Researcher: How does a binder grip a surface where acidic groups, lysines, exposed backbone and hydrophobic side chains lie side by side? That is the problem posed by this site on a bacterial polymerase beta nucleotidyltransferase domain-containing protein.

The target sequence is: MKYGLPINTLVKIQNVFAQHPEVEQVLLYGSRAKGNYKPGSDIDLTILGSDANEQLLSLLLTQLDDLNTPYLMDVSLYSQIDSVDLKKHIDNYGQVFYSRSLK

The starting nanobody is: QVQLQESGGGTVQPGGSLKLSCSAAPEIFSDNNALGWFRQAPGQEREFVAGIKLATNRAYYADSVKGRFTISRDNAMNAVYLQMNSVKAEDTAVYYCAALTDFSLSRREEDYDYWGQGTQVTVSS

Computed backbone of the complex, before any changes:
């Protein structure tokens, strides 16, 4: 278990991101990053990458939904977050969930 | 000390429309929180209907209501709404407003910290 999630679930989600080189890094935030999550808490992820756009995000959401996990997933582009409070939360509590392997 | 209060329930014909409101205390109506709707039909478990994250306006829906129900917010009234269109007999239930903190949302009723009293929706000919 990591972030209150089974390791198999983490790996499945990370493998979706690994298929897309536009995704440079993914940060986990919300209750799972703070450690005060509930068993059914959603998975809050935000994507870093200068080439990541809304078309990629739409594809990622479809691929993540196809994993058929029991969790709701909230996936966003960090550059498009407008909420000051949310950005502050991510900056203070965000955990690196995935980093692209550069060659 | 009422933190969430539902209103707008009533009787509606199949195929009709109804709008539910959930007024939230200012400390609950916060960008840190999500608000959602659950429903419970007689003899059934309370089930997730729709939720909205206030920081992003992102909305989530149960499969059974997608395309028919819309969740929205009203910052001036510290409220969220559930617009119910094309209602069916199976939509008959008590509808509950609920809130969850720390930028989180859940489909599980057990995870929610705050609950309203509920409002009855009855779909009948």
């Amino acid at each position: 278990m990591k972030y209150g999630l089974p390791i198999n679930t983490l790996v499945k989600i990370q493998n979706v991101f690994a298929q897309h080189p536009e995704v440079e890094q993914v940060l986990l935030y919300g209750s799972r990053a703070k450690g005060n999550y509930k068993p059914g808490s959603d998975i809050d992820l935000t994507i870093l990458g200068s080439d990541a756009n809304e078309q990629l995000l739409s594809l990622l959401l479809t691929q993540l939904d196809d994993l058929n996990t029991p969790y709701l997933m909230d996936v966003s582009l960090y550059s498009q977050i407008d909420s000051v409070d949310l950005k502050k939360h991510i900056d203070n509590y965000g955990q690196v969930f995935y980093s692209r392997s550069l060659k | 000390q009422v933190q969430l209060q539902e209103s707008g329930g009533g009787t509606v014909q199949p195929g009709g429309s109804l709008k539910l409101s959930c007024s939230a205390a200012p400390e609950i109506f916060s960008d840190n929180n999500a608000l959602g709707w659950f429903r419970q039909a007689p003899g059934q478990e309370r089930e997730f209907v729709a939720g909205i994250k206030l920081a992003t306006n992102r909305a989530y829906y149960a499969d059974s209501v997608k395309g028919r129900f819309t969740i929205s917010r009203d910052n001036a009234m510290n409220a969220v709404y559930l617009q119910m269109n094309s209602v069916k007999a199976e939509d008959t239930a008590v509808y509950y407003c609920a809130a969850l903190t720390d930028f989180s949302l859940s489909r599980r009723e057990e995870d929610y910290d705050y609950w309203g009293q509920g409002t009855q929706v009855t779909v009948s000919s």

Modeller: Every structure and binding effect here is computed, not measured. Numbering runs sequentially along each chain, without an antibody scheme. Each round compares a mutation with the parent, meaning the best design so far.

Researcher: What does Arg108→Gln do in the binder's CDR3 loop?

Modeller: Predicted binding is about the same, so the parent stays. Arginine rests against target Pro39 and Gly40, while glutamine keeps only Gly40. Binder Asp102 also loses its packing against target Ser31, apparently at little cost.

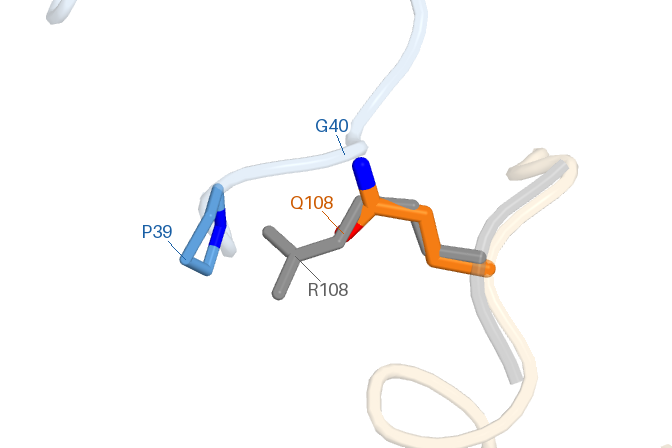
Arg108→Gln beside target Pro39 and Gly40, with the old side chain gray, the new one orange and target residues blue. In every panel, a dashed line is a polar contact in that particular model; the text goes by what most predictions agree on, which may be fewer bonds.

Researcher: And Arg107→Met, next door?

Modeller: It is expected to bind about as well and is not kept. Methionine preserves the contact with target Leu72 but gives up arginine's hydrogen bond to the target Pro70 backbone, suggesting that bond contributes little.

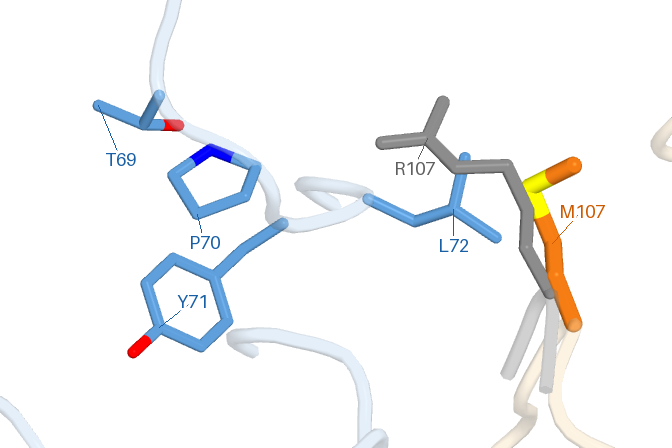
Arg107→Met near target Pro70, Tyr71 and Leu72.

Researcher: How does Phe103→His fare, also in CDR3?

Modeller: This is expected to be a weaker binder, so phenylalanine stays. Both rings lie against target Leu86 and His89. With those partners unchanged, the likely explanation is that a smaller, more polar ring suits this patch less well.

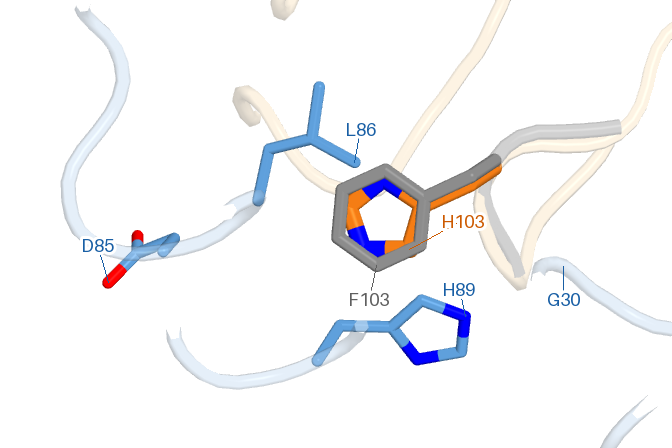
Phe103→His with target Gly30, Asp85, Leu86 and His89.

Researcher: What about Ala55→Asn in CDR2?

Modeller: A weaker binder is predicted, and the mutation is dropped. Alanine sits against target Leu86, which asparagine only grazes. Binder Asp102 also loses its backbone hydrogen bond with target Ser31 and its packing against Ser31 and Lys34. The larger, polar amide may disturb how the nanobody is seated.

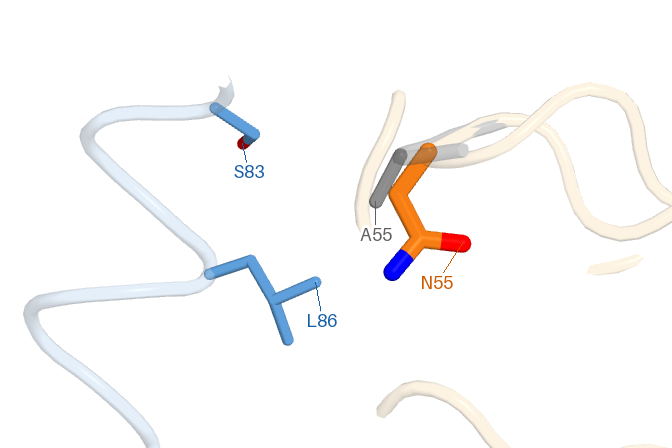
Ala55→Asn beside target Ser83 and Leu86.

Researcher: And Thr56→Arg, in the same loop?

Modeller: That is expected to be a stronger binder and becomes the parent. Threonine hardly reaches target Asp74 and Leu86. Arginine forms a salt bridge with Asp74 and lies along target Ser76 and Leu86. Its reach and positive charge seem to outweigh a lost hydrogen bond between binder Arg58 and the target Val75 backbone.

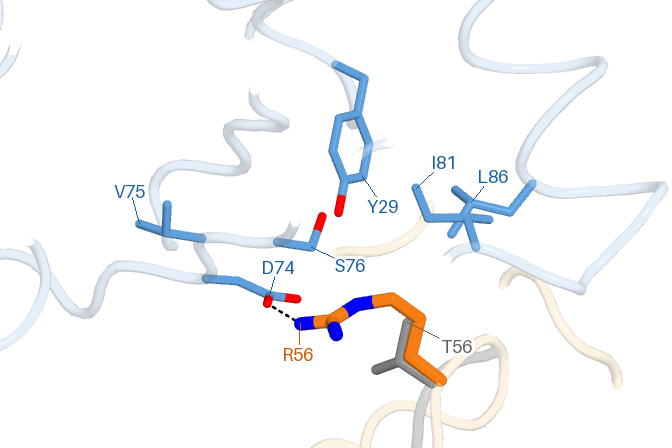
Thr56→Arg with target Asp74, Val75, Ser76 and Leu86.

Researcher: What comes of Ser106→Lys in CDR3?

Modeller: The prediction is a much weaker binder, so serine remains. Serine nestles against target Gly40 and hydrogen-bonds to its backbone, whereas lysine bonds to the target Asn36 backbone instead. Other contacts shift too: binder Ser104 gains hydrogen bonds, while binder Tyr60 loses its bond to target Met73. A long side chain probably cannot reproduce serine's close fit.

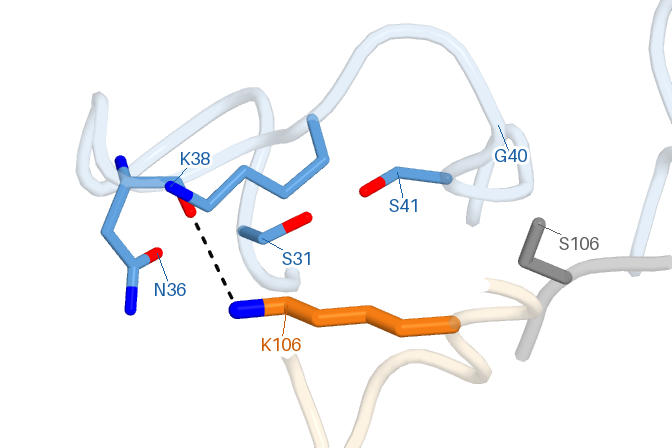
Ser106→Lys near target Asn36, Lys38 and Gly40.

Researcher: How about its neighbour, Leu105→Phe?

Modeller: A stronger binder is expected, and Phe105 joins Arg56 in the parent. Both residues pair backbone to backbone with target Asp42, and the ring also presses against Asp42 and target Leu72. Some hydrogen bonds drop out, including the backbone link between binder Asp102 and target Ser31, but the broader nonpolar surface plausibly more than compensates.

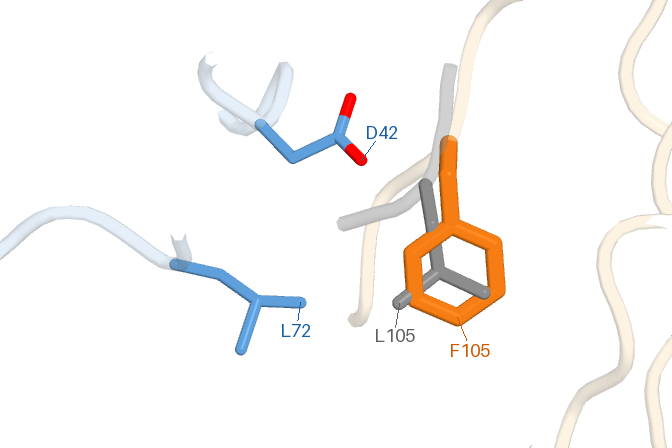
Leu105→Phe with target Asp42 and Leu72.

Researcher: What happens with Asn33→Tyr in CDR1?

Modeller: It is expected to be a stronger binder, so Tyr33 is carried forward. Neither residue has a lasting contact with the target. Elsewhere, binder Arg58 gains packing against target Asp74, and binder Asp102 and Ser104 gain contacts with target Ser31, while binder Ser106 loses packing against target Gly40. The effect may be indirect, but the contacts do not establish its cause.

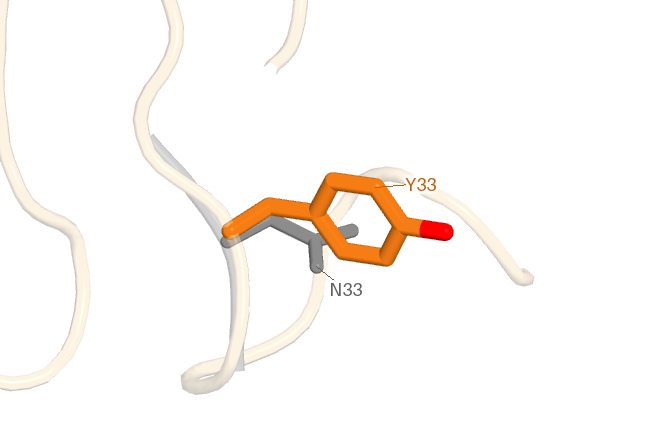
Asn33→Tyr, with no target residue near enough to be drawn.

Researcher: And Arg108→Lys in CDR3?

Modeller: Expected binding hardly changes, and the parent stands. Like glutamine, lysine keeps target Gly40 and lets go of Pro39, so touching that proline appears dispensable.

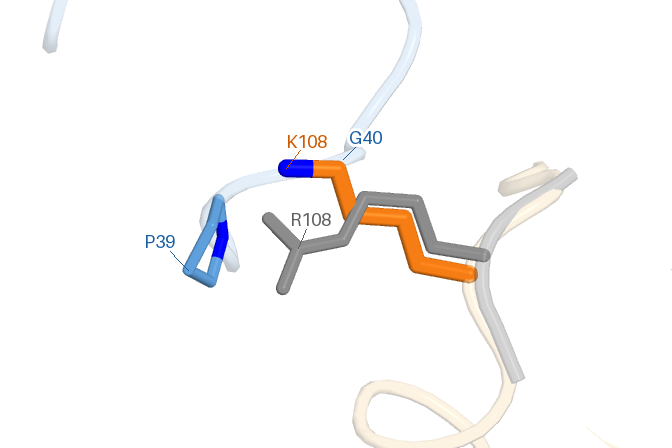
Arg108→Lys beside target Pro39 and Gly40.

Researcher: What does Phe103→Leu do?

Modeller: It gives what is expected to be a much weaker binder and is set aside. In this parent, phenylalanine spans target Tyr29, Asp85, Leu86 and His89, while leucine holds only Leu86 and His89. Binder Ser104 also trades a hydrogen bond to the target Ser31 backbone for one to target Ser41. Taken with histidine, this suggests the patch prefers a large, nonpolar ring.

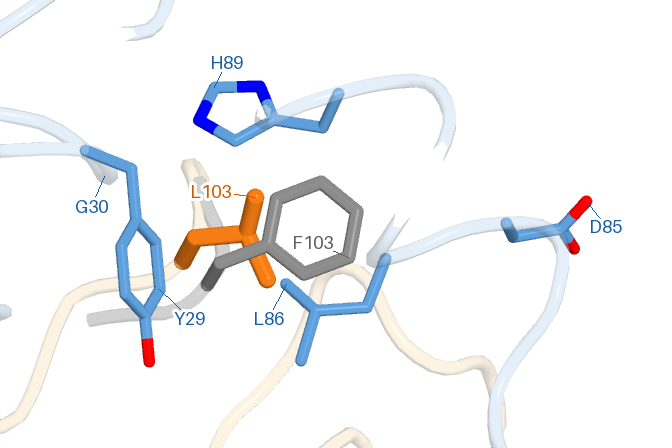
Phe103→Leu with target Tyr29, Asp85, Leu86 and His89.

Researcher: How does Phe105→Lys compare with the parent?

Modeller: A far weaker binder is predicted, so Phe105 stays. Lysine retains the backbone hydrogen bonds to target Asp42 and still lies against target Leu72, so the contacts alone do not explain the drop. Perhaps a charged group is costly to shield from water beside that leucine.

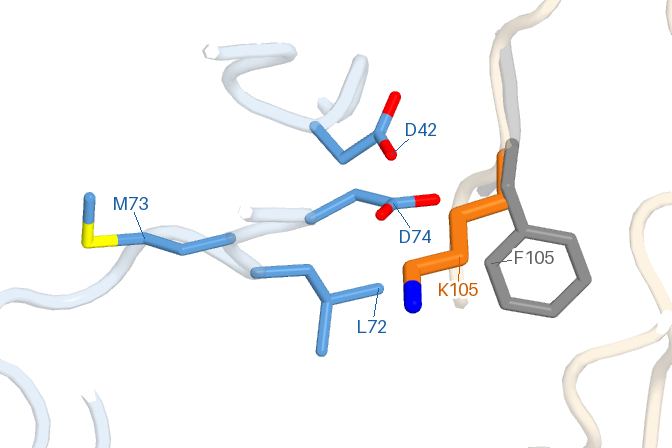
Phe105→Lys near target Asp42, Leu72, Met73 and Asp74.

Researcher: And Asp113→Glu, farther along CDR3?

Modeller: Modelled binding is about level, leaving the parent unchanged. Aspartate forms a salt bridge with target Lys38, whereas glutamate finds no stable partner, and the backbone of binder Asp111 also loses its bond to Lys38. These interactions may be worth little because water competes for them.

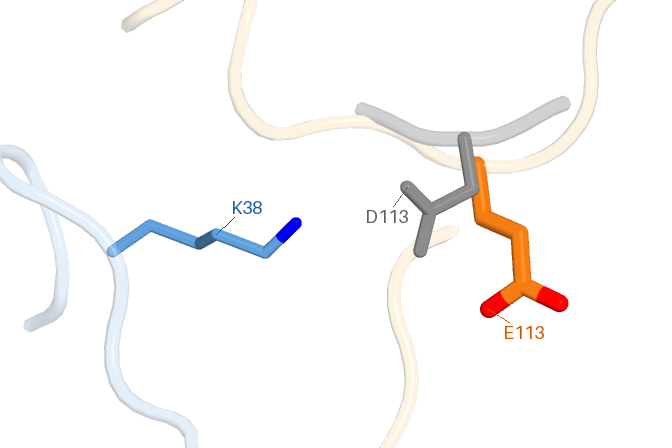
Asp113→Glu with target Lys38.

Researcher: What about Arg107→Ile?

Modeller: Neither a stronger nor a weaker binder is expected, and arginine remains. Arginine leans on target Leu72, which isoleucine merely brushes. Together with the methionine round, this points to a tolerant position.

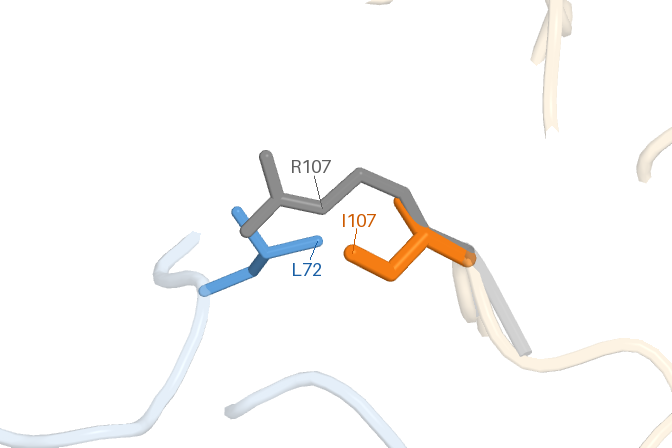
Arg107→Ile beside target Leu72.

Researcher: Back in CDR2, what does Ala55→Thr do?

Modeller: Threonine is expected to make a weaker binder and is not adopted. Alanine's close contact with target Leu86 gives way to glancing contacts with Ser83 and Leu86. As with asparagine, added bulk or polarity seems to spoil the fit.

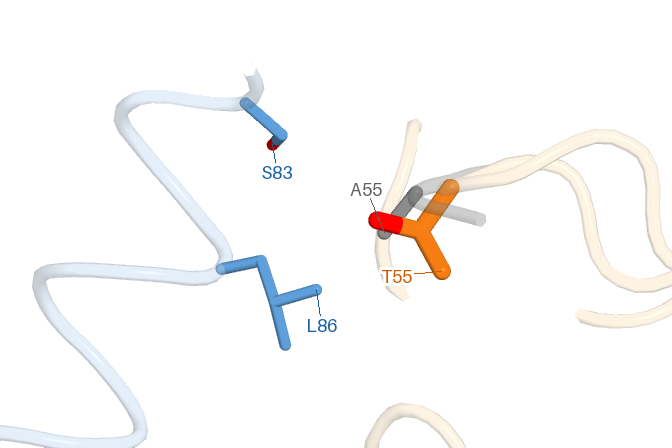
Ala55→Thr near target Ser83 and Leu86.

Researcher: And Lys53→Arg, in that same loop?

Modeller: This is expected to be a much weaker binder, so lysine is retained. Both form salt bridges with target Asp42, Asp44 and Asp74, and arginine even adds packing against Asp74. No lost contact accounts for the result. Arginine's broad, flat tip may fit this acidic cluster less comfortably than lysine's compact amino group.

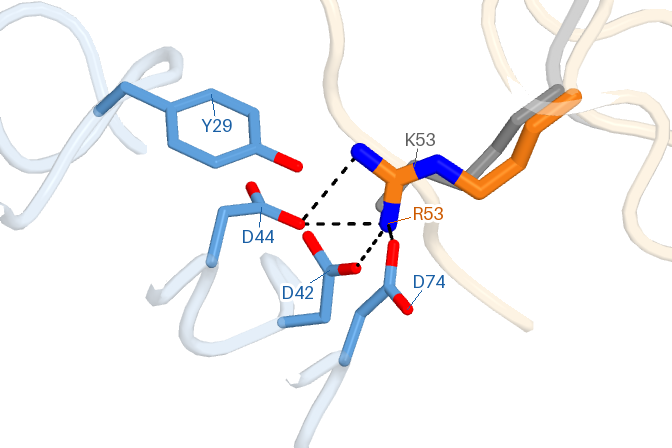
Lys53→Arg with target Tyr29, Asp42, Asp44 and Asp74.

Researcher: How does Asp31→Leu fare in CDR1?

Modeller: The round yields a predicted weaker binder, and aspartate stays. Aspartate hydrogen-bonds to target Ser83 despite sitting near the similarly charged target Asp85. Leucine removes that repulsion but loses the bond and only skims Asp85, so the bond may matter more than the charge conflict.

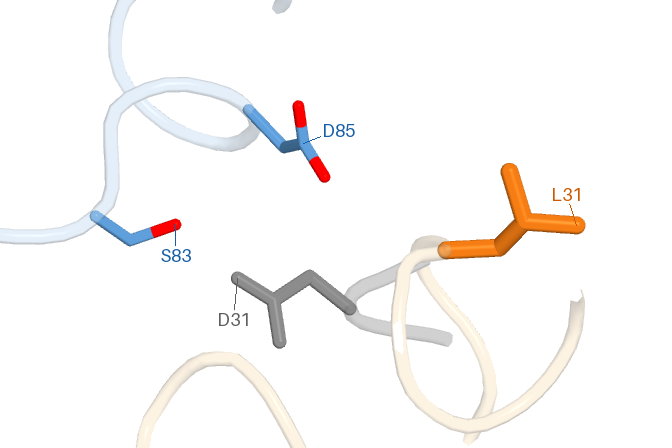
Asp31→Leu beside target Ser83 and Asp85.

Researcher: Which design comes out best overall?

Modeller: The one carrying Asn33→Tyr + Thr56→Arg + Leu105→Phe. It is expected to be a much stronger binder than the starting nanobody, and its interface is predicted with confidence.

Its sequence is: QVQLQESGGGTVQPGGSLKLSCSAAPEIFSDNYALGWFRQAPGQEREFVAGIKLARNRAYYADSVKGRFTISRDNAMNAVYLQMNSVKAEDTAVYYCAALTDFSFSRREEDYDYWGQGTQVTVSS

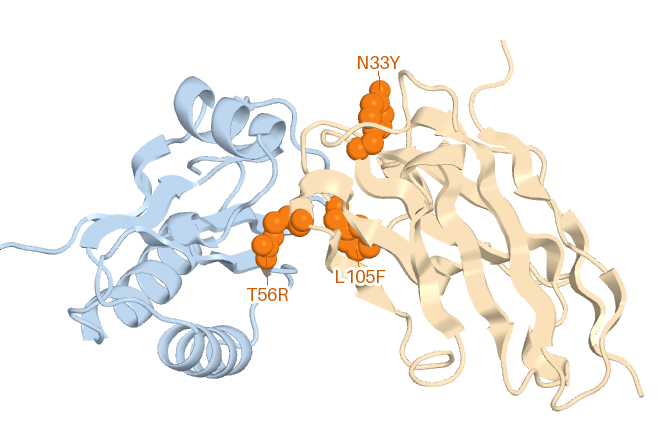
The whole final complex, with the target pale blue, the binder pale orange and side chains that differ from the start as orange spheres.

Researcher: So what does this target want from a binder?

Modeller: The predictions favor positive CDR2 side chains facing the target's acidic strands: lysine specifically at 53, with Arg56 and Arg58 meeting target Asp74. In CDR3 they favor phenylalanine at 103, against target Tyr29, Leu86 and His89, and at 105, against target Leu72. Small residues suit the close approaches, with binder Ala55 at target Leu86 and binder Ser106 at target Gly40. In CDR1, Asp31 supplies a hydrogen bond, and Tyr33 seems to help indirectly.

Binder positions 107, 108 and 113 tolerate the replacements tried, without predicted gain. The changes to avoid are larger polar residues at 55, lysine at 105 or 106, histidine or leucine at 103, leucine at 31, and arginine at 53, even though it preserves the charge.